# Loop replacements in a nanobody designed against a bacterial phosphoesterase

Target phosphoesterase: MKAGILSDSHDNAAAVASALERFRAEGVGVILHLGDVCTPSVLAGYRETGIPFLAVFGNNDYDRGGLQEATGGAFRQGPRIEEVAGRKVLMAHTFEELQPELSGRGRFDLVLFGHTHRPLTMRVGKALVLNPGESCGFLRGKHTCAIVDLDTMEPRILELPVAEASPSPASARSPGDSRRM

Starting nanobody: QVQLVESGGGLVQAGDSLTLSCAASGRTFNIFAYGWFRQHPGKEREFVASILIVDDSTYYADSVKGRFTISRDDVKNMVYLQMNSLKPEDTAVYYCAANSRLEGPDRPESYDYWGQGTQVTVSS

Modelled complex:
């Protein structure tokens, strides 16, 4: 099974749509969103994929009720622990939220975070630590997501083709947004 | 194999500033965090500061908060400790350490690699 991973969408509906199209084309079996969607309508196309959707809230996800309604209750406050295709997955929007679970006796195969807008893959022991980067493209100038093959634990960071549009000024920008406290 | 070499220690007066440097070499691609620890004469090593590679978040012992700053340079593979407003109580051997585990950025038992140490002496 492949997991499709994205984060920090910041109201860029075209970027999310591009990620969803790529995930469908790659045969992704689960979608993991690491937060900062922000507006629920950004997720409008996910249901047509038929792919299960799991998410955590980011620091700019102020319309939590709307996000739950749009996804049938797919969001949790991080840290979030899931078993996916026999792999133990730990996910949160910030790495700081992960720390209490990493200090326990829990053993994780996949450790996911966003917030920094910077793509990252790192192996620490058996764990793959991954940040998919920003889907929005506002801080780094590139739209990224990730695919992990959960059978092999091989990651791919993917650059998405997105028609460039002006970013929403709401709580979109991260990091450095005054609402990011 | 990771090698850590500290430099920049010495004798200074109370109130002075000093910058310690740590050169990291070898297989650093799986290092989760770098830390600074210190050992006072006759005491166990104690935590001073650490920085996580994943997000550059930093942690400090209460005794040094606001006076010391940890930083790193990815290109040079260097870790720094800026020490301001030094006190006689800061006199110790300072160690750079590397953590290749996914936990314990403030715990010495989580650090797998250690430098040889550099002496800092603060006179009144």
């Amino acid at each position: 099974m492949k997991a499709g991973i994205l984060s920090d969408s910041h109201d860029n509906a075209a970027a999310v749509a591009s990620a969803l199209e790529r995930f469908r084309a790659e045969g992704v079996g689960v979608i993991l969103h690491l937060g900062d969607v922000c507006t629920p309508s950004v997720l409008a196309g996910y249901r047509e994929t038929g792919i299960p959707f799991l998410a955590v809230f980011g620091n700019n996800d102020y319309d939590r009720g709307g996000l739950q309604e749009a996804t049938g209750g797919a969001f949790r406050q991080g840290p979030r622990i899931e078993e996916v295709a026999g792999r133990k997955v730990l996910m949160a929007h910030t790495f700081e939220e992960l720390q209490p679970e990493l200090s326990g006796r829990g053993r994780f195969d996949l450790v996911l975070f966003g917030h920094t807008h910077r793509p990252l893959t790192m192996r620490v022991g058996k764990a793959l630590v991954l940040n998919p980067g920003e889907s929005c493209g506002f801080l780094r100038g590139k739209h990224t997501c990730a695919i992990v093959d959960l059978d092999t634990m091989e990651p791919r960071i993917l650059e998405l083709p997105v028609a460039e549009a002006s970013p929403s000024p709401a709580s979109a920008r991260s990091p450095g947004d005054s609402r990011r406290m | 194999q990771v090698q850590l070499v500290e430099s920049g220690g010495g004798l200074v007066q109370a109130g002075d500033s000093l910058t310690l440097s740590c050169a990291a070499s070898g297989r650093t691609f799986n290092i989760f965090a770098y830390g600074w620890f210190r050992q006072h004469p006759g005491k166990e090593r104690e935590f001073v500061a650490s920085i996580l590679i994943v997000d550059d978040s930093t942690y400090y012992a209460d005794s040094v908060k606001g006076r010391f700053t940890i930083s790193r340079d990815d290109v040079k593979n260097m870790v720094y400790l800026q020490m301001n407003s030094l006190k006689p109580e800061d006199t110790a051997v300072y160690y750079c350490a590397a953590n290749s585990r996914l936990e314990g950025p403030d715990r010495p038992e989580s650090y797998d690699y250690w430098g040889q140490g550099t002496q800092v002496t603060v006179s009144s």

The site comprised the target's helical residues Phe95, Gln99, Leu102 and Ser103, strand residues Val111, Leu120, Met122, Val124 and Val129, and loop residues Phe113 and Arg118. Numbering is sequential along each chain, without an antibody scheme. All structures and binding effects described here were computed, not measured.

Initially, the binder's Phe32 (CDR1) and Leu52, Ile53 and Val54 (CDR2) covered the patch around target Phe95 and Met122, while its Leu102 (CDR3) lay against target Leu102, Val111, Val124 and Val129. Binder Asp56 formed a salt bridge with target Arg118. Each round applied the binder replacements in its heading to the reference, the best design up to that point.

## Round 1: leucine 52 to valine, leucine 102 to serine, glutamate 103 to aspartate

Predicted affinity fell sharply, and no reliable pose emerged. Small, polar serine probably could not fill the hydrophobic hollow that binder Leu102 had occupied.

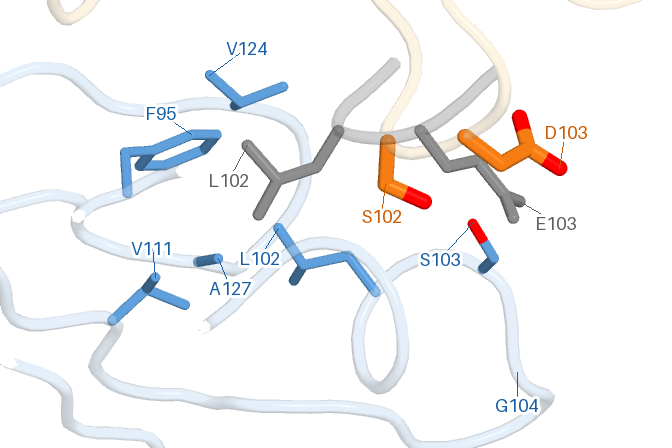
Binder Ser102 and Asp103, overlaid on the earlier pose near target Leu102, Ser103 and Val124, with old side chains gray, new ones orange and target residues blue. Dashes in these pictures mark polar contacts in a single prediction; the text follows the consensus of the predictions, so the two can differ.

## Round 2: leucine 52 to valine, serine 100 to threonine, leucine 102 to phenylalanine

The modelled interface deteriorated. The shorter binder Val52 lost target Phe95. Binder Phe102 reached Phe95 and Ala127 but gave up Val111, suggesting that the ring sat differently from leucine.

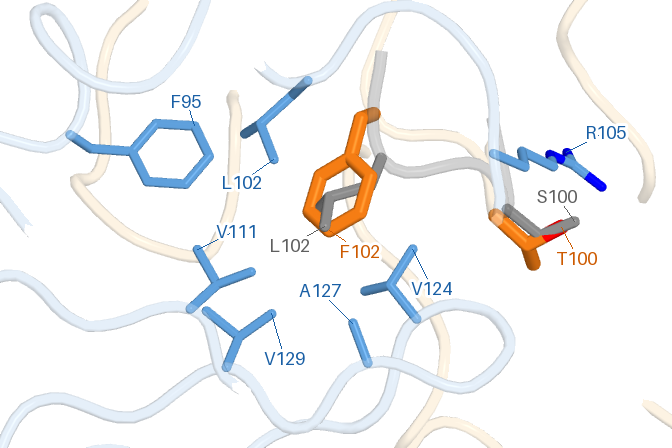
Binder Phe102 and Thr100 with target Phe95, Val111 and Val124.

## Round 3: serine 100 to valine, glutamate 103 to leucine, proline 105 to threonine

Predicted affinity fell. Binder Leu103 lacked glutamate's packing against target Ser103, and binder Val54 lost target Met122. Binder Val100 still only grazed the surface, so the added hydrophobicity apparently found little use.

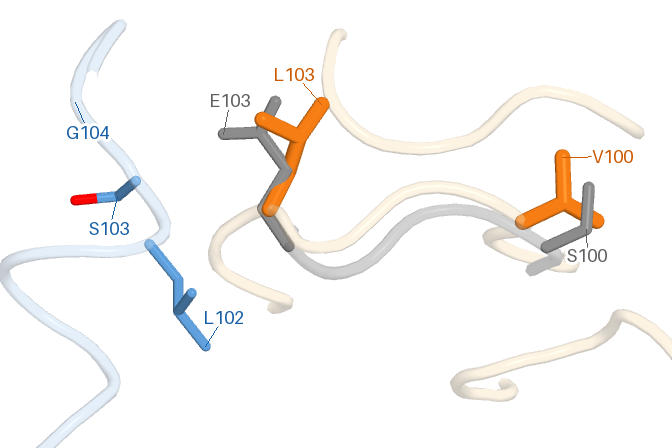
Binder Leu103 and Val100 with target Leu102 and Ser103.

## Round 4: leucine 52 to proline, aspartate 55 to glutamate, serine 100 to aspartate

The modelled interface deteriorated severely, leaving the pose uncertain. Proline restricts the backbone and may have distorted CDR2 where binder Leu52 had met target Phe95.

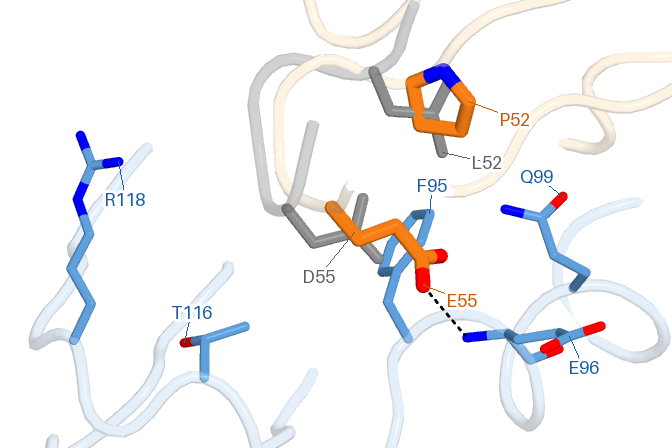
Binder Glu55 and Pro52 with target Phe95 and Arg118.

## Round 5: aspartate 55 to serine, leucine 102 to isoleucine, glutamate 103 to arginine

Predicted affinity dropped steeply. Without a dependable pose the cause was unclear, but CDR2 lost an acid near target Arg118, and isoleucine's earlier branching may have suited the hollow poorly.

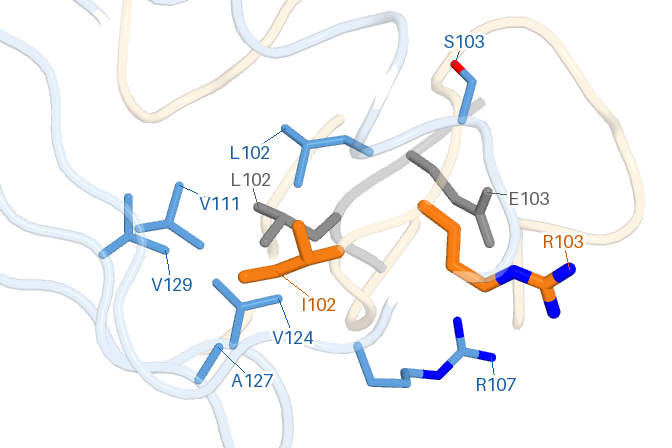
Binder Ile102 and Arg103 with target Leu102, Ser103 and Val124.

## Round 6: phenylalanine 32 to proline, leucine 52 to arginine, glycine 104 to threonine

The modelled interface improved, and this design became the reference. Binder Arg52 kept leucine's contact with target Phe95 and added packing and a hydrogen bond to Gln99, as suits a long chain with a polar tip. Binder Pro32 met target Val124, whereas phenylalanine had met Phe95, and binder Thr104 brushed Gln99.

The binder also gained contacts from Val54 to target Leu120, Asp55 to Phe95, and its Leu102 backbone to Gln99, while losing Tyr59's hydrogen bond to Gln99 and Ile53's packing on Met122. No single replacement could be credited.

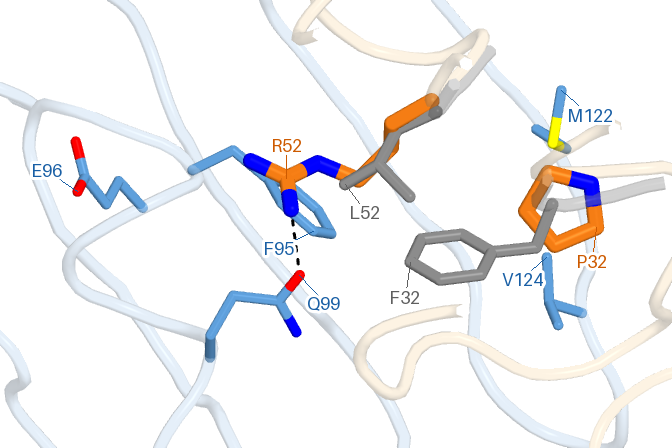
Binder Arg52 and Pro32 with target Phe95, Gln99 and Val124.

## Round 7: serine 100 to aspartate, leucine 102 to phenylalanine, glutamate 103 to isoleucine

Predicted affinity declined. Binder Phe102 added target Phe95 but lacked leucine's backbone hydrogen bond to Gln99, perhaps because the ring displaced the loop. Binder Asp100 and Ile103 made only glancing contacts.

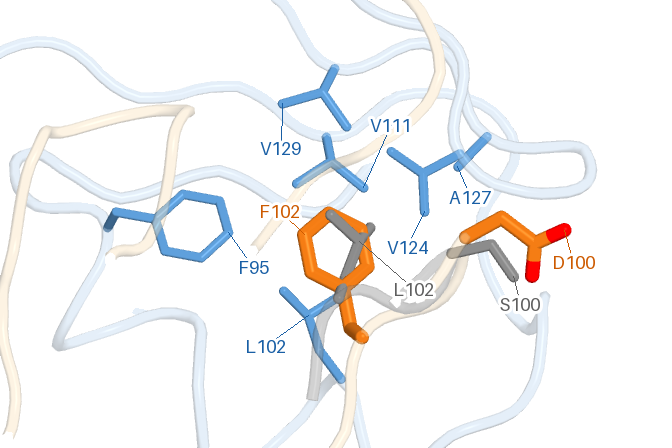
Binder Phe102 and Asp100 with target Phe95, Leu102 and Val124.

## Round 8: arginine 52 to proline, arginine 101 to tyrosine, leucine 102 to methionine

The modelled interface deteriorated greatly, with no trustworthy pose. Removing binder Arg101 should have eased repulsion from target Arg105, but proline could not supply binder Arg52's hydrogen bond to target Gln99.

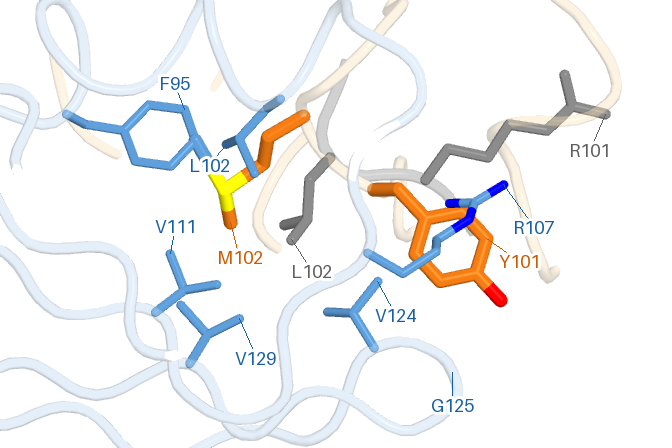
Binder Met102 and Tyr101 with target Leu102, Val124 and Val129.

## Round 9: isoleucine 31 to threonine, aspartate 106 to threonine, serine 110 to asparagine

Predicted affinity rose, and the replacements were carried forward. Binder Thr31 skimmed target Met122 as isoleucine had, and positions 106 and 110 still lacked stable contacts. Binder Pro32 gained packing on Met122, while Arg52 lost packing on target Gln99 but kept its hydrogen bond. The benefit may have come indirectly, through loop shape.

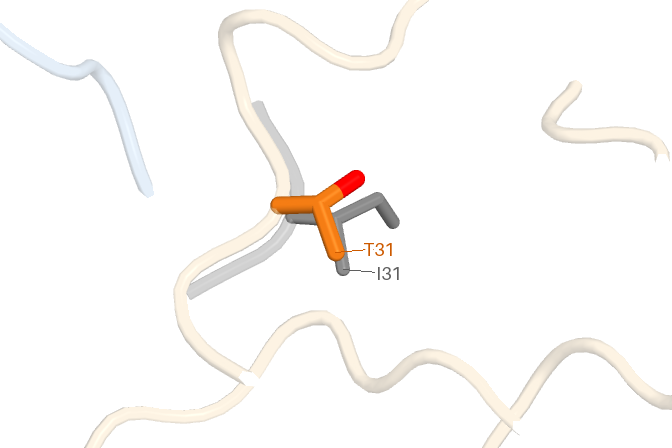
Binder isoleucine 31 to threonine, with no target residue near enough to draw.

## Round 10: phenylalanine 29 to isoleucine, arginine 52 to asparagine, leucine 102 to alanine

A large fall in predicted affinity followed, and the pose was unresolved. Shortening binder residues 52 and 102 probably withdrew packing from both target Phe95 and the hollow.

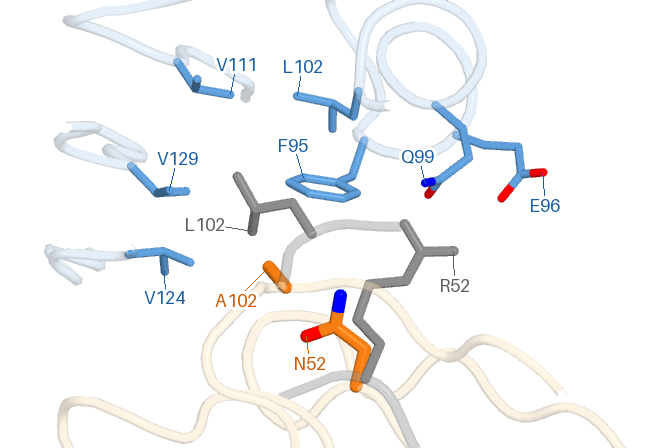
Binder Ala102 and Asn52, overlaid on the earlier pose near target Phe95, Gln99 and Leu102.

## Round 11: aspartate 55 to phenylalanine, serine 100 to valine, aspartate 112 to glutamine

The modelled interface deteriorated markedly, and no credible placement was found. Binder Asp55 and Asp112 had lain near target Arg118 and Arg105, respectively, so lost charge complementarity was one possible cause.

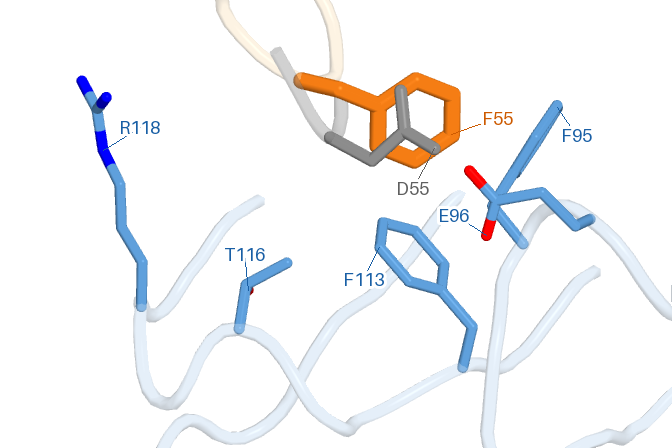
Binder Phe55 with target Phe95, Phe113 and Arg118.

## Round 12: arginine 52 to isoleucine, arginine 101 to phenylalanine, leucine 102 to phenylalanine

Predicted affinity fell heavily. Binder Phe101 traded repulsion for packing against target Arg105, but binder Ile52 and Phe102 lacked their predecessors' hydrogen bonds to target Gln99. The binder's Ile53 backbone also lost its bond to target Arg118. Extra aromatic contact apparently did not compensate.

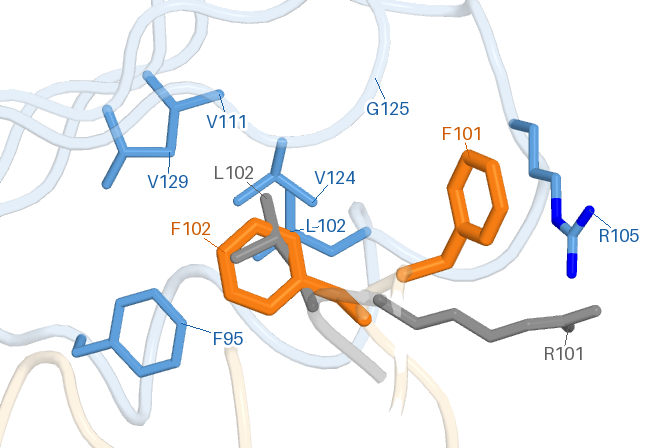
Binder Phe102 and Phe101 with target Phe95, Arg105 and Val124.

## Round 13: asparagine 30 to tyrosine, proline 32 to threonine, aspartate 55 to glutamine

The modelled interface deteriorated badly, and the pose became unreliable. Binder Pro32 had rested on target Met122 and Val124, and its rigid ring may have held CDR1 in place.

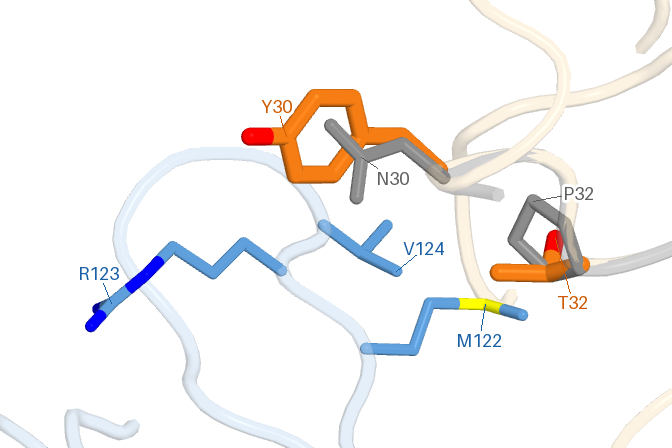
Binder Tyr30 and Thr32, overlaid on the earlier pose near target Met122, Arg123 and Val124.

## Round 14: phenylalanine 29 to serine, asparagine 99 to leucine, proline 108 to alanine

Predicted affinity rose, making this the new reference. Binder Ser29, like phenylalanine, only grazed target Met122, and positions 99 and 108 had no lasting contacts before or after. At target Ser103, a hydrogen bond from binder Thr104 replaced packing by binder Glu103, suggesting a small adjustment of CDR3.

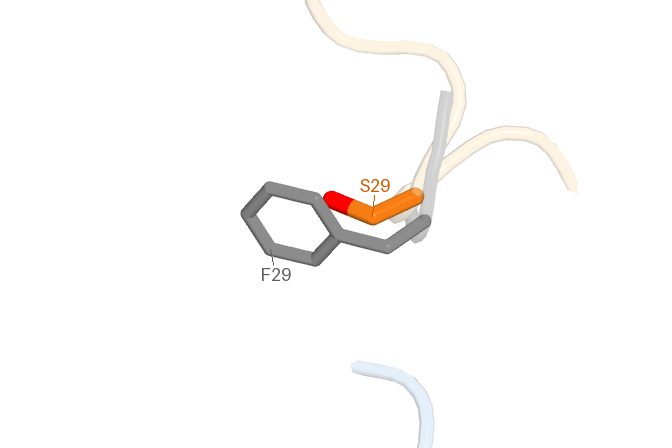
Binder phenylalanine 29 to serine, with no target residue within drawing range.

## Round 15: isoleucine 53 to phenylalanine, aspartate 55 to lysine, arginine 101 to glycine

The modelled interface deteriorated substantially, and the pose shifted. Binder Phe53 packed widely between target Phe95 and Val129, and binder Glu103 gained a salt bridge to target Arg105. However, binder residues 53 and 54 lost their backbone bonds to target Arg118, and Val54 and Lys55 left Phe95. The ring may have displaced CDR2, or Arg118 may have repelled the lysine.

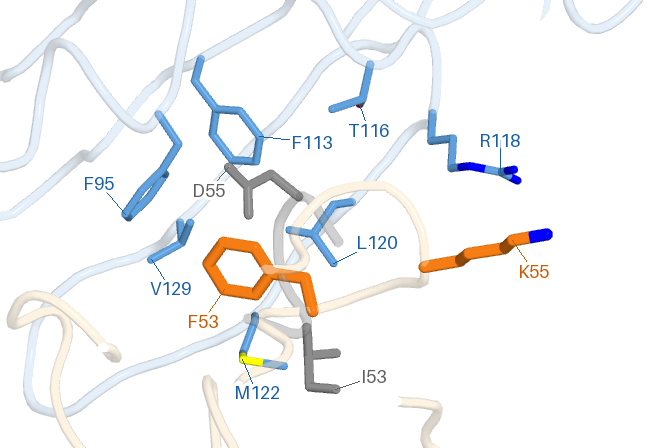
Binder Phe53 and Lys55 with target Phe95, Arg118 and Met122.

## Round 16: asparagine 30 to aspartate, threonine 31 to alanine, proline 32 to serine

Predicted affinity fell considerably. Binder Ser32 only brushed target Met122 and Val124, where proline had packed, and binder Asp30 lost contact. The binder's Ile53 bond to target Arg118 and Val54 packing on Leu120 also disappeared, suggesting that CDR1 helped seat CDR2.

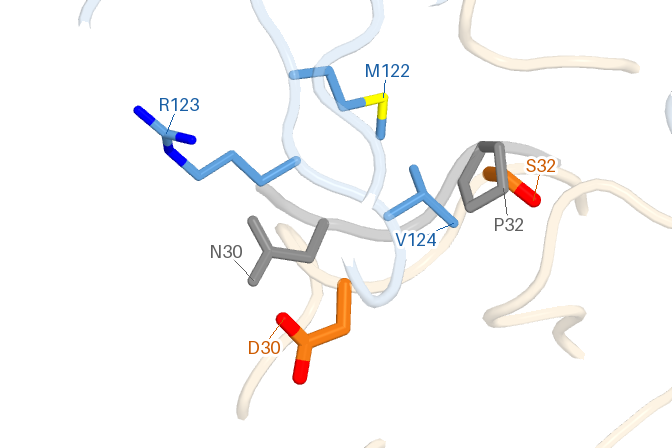
Binder Ser32 and Asp30 with target Met122, Arg123 and Val124.

## Round 17: serine 29 to methionine, arginine 101 to valine, glutamate 103 to alanine

The modelled interface deteriorated. Binder Val101 packed against target Arg105, and binder Asn30 bonded to the target's Arg123 backbone. These gains were seemingly outweighed as binder Pro32 left target Met122, and binder Ile53 and Leu102 lost their backbone hydrogen bonds.

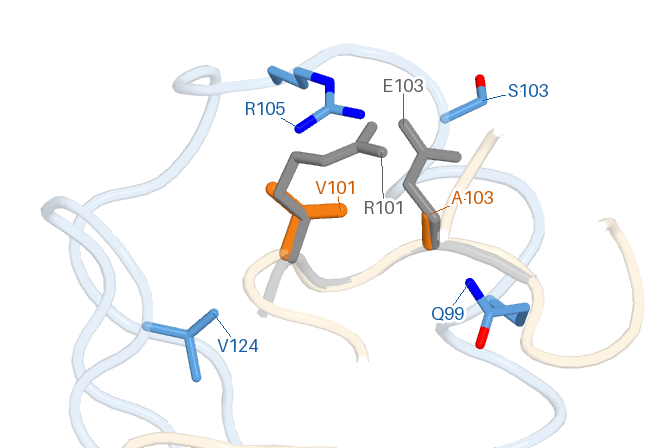
Binder Ala103 and Val101 with target Gln99, Ser103 and Arg105.

## Round 18: serine 29 to arginine, serine 100 to asparagine, leucine 102 to phenylalanine

Predicted affinity fell sharply. Binder Arg29 and Asn100 remained peripheral. Binder Phe102 again reached target Phe95 without the backbone bond to Gln99, and binder Thr104 lost its bond to target Ser103, consistent with a displaced CDR3.

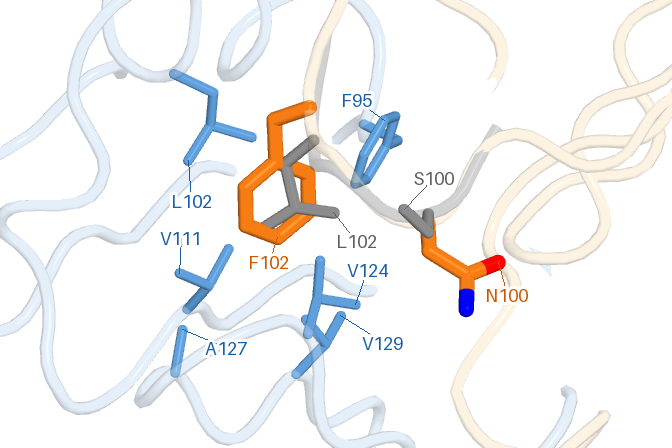
Binder Phe102 and Asn100 with target Phe95, Leu102 and Val124.

## The resulting design and the site's preferences

The best design was that of round 14, which also carried the replacements from rounds 6 and 9. Its predicted affinity was far above the start, and its interface was modelled with confidence.

Final nanobody: QVQLVESGGGLVQAGDSLTLSCAASGRTSNTPAYGWFRQHPGKEREFVASIRIVDDSTYYADSVKGRFTISRDDVKNMVYLQMNSLKPEDTAVYYCAALSRLETPTRAENYDYWGQGTQVTVSS

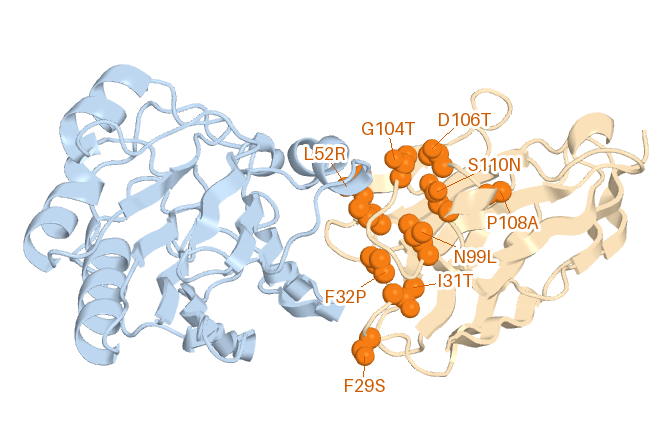
The whole final complex, with target pale blue, binder pale orange and side chains that differ from the start as orange spheres.

The predictions favored compact hydrophobic side chains at three binder positions: Leu102 against target Leu102, Val124 and Val129; Val54 against Phe95, Phe113, Leu120 and Met122; and Pro32 against Met122 and Val124. Target Phe95 was also covered by the binder's long Arg52 and short, acidic Asp55, although Arg52's hydrogen bond to Gln99 did not persist in the final model.

Polar contacts framed this core. Target Arg118 engaged binder Asp56 and the backbones of Ile53 and Val54, despite the like charge of framework Arg72 nearby. Target Gln99 bonded to the binder's Leu102 backbone, and target Ser103 to binder Thr104.

The predictions disfavored every design that replaced binder Leu102, Asp55, Pro32 or Arg52, as well as those altering Ser100, Arg101 or Glu103, although replacements always came in groups and individual blame remained uncertain. They argued against aromatic bulk that added packing at the expense of backbone hydrogen bonds. Once the core was set, the predicted gains came from peripheral loop replacements that left it largely intact.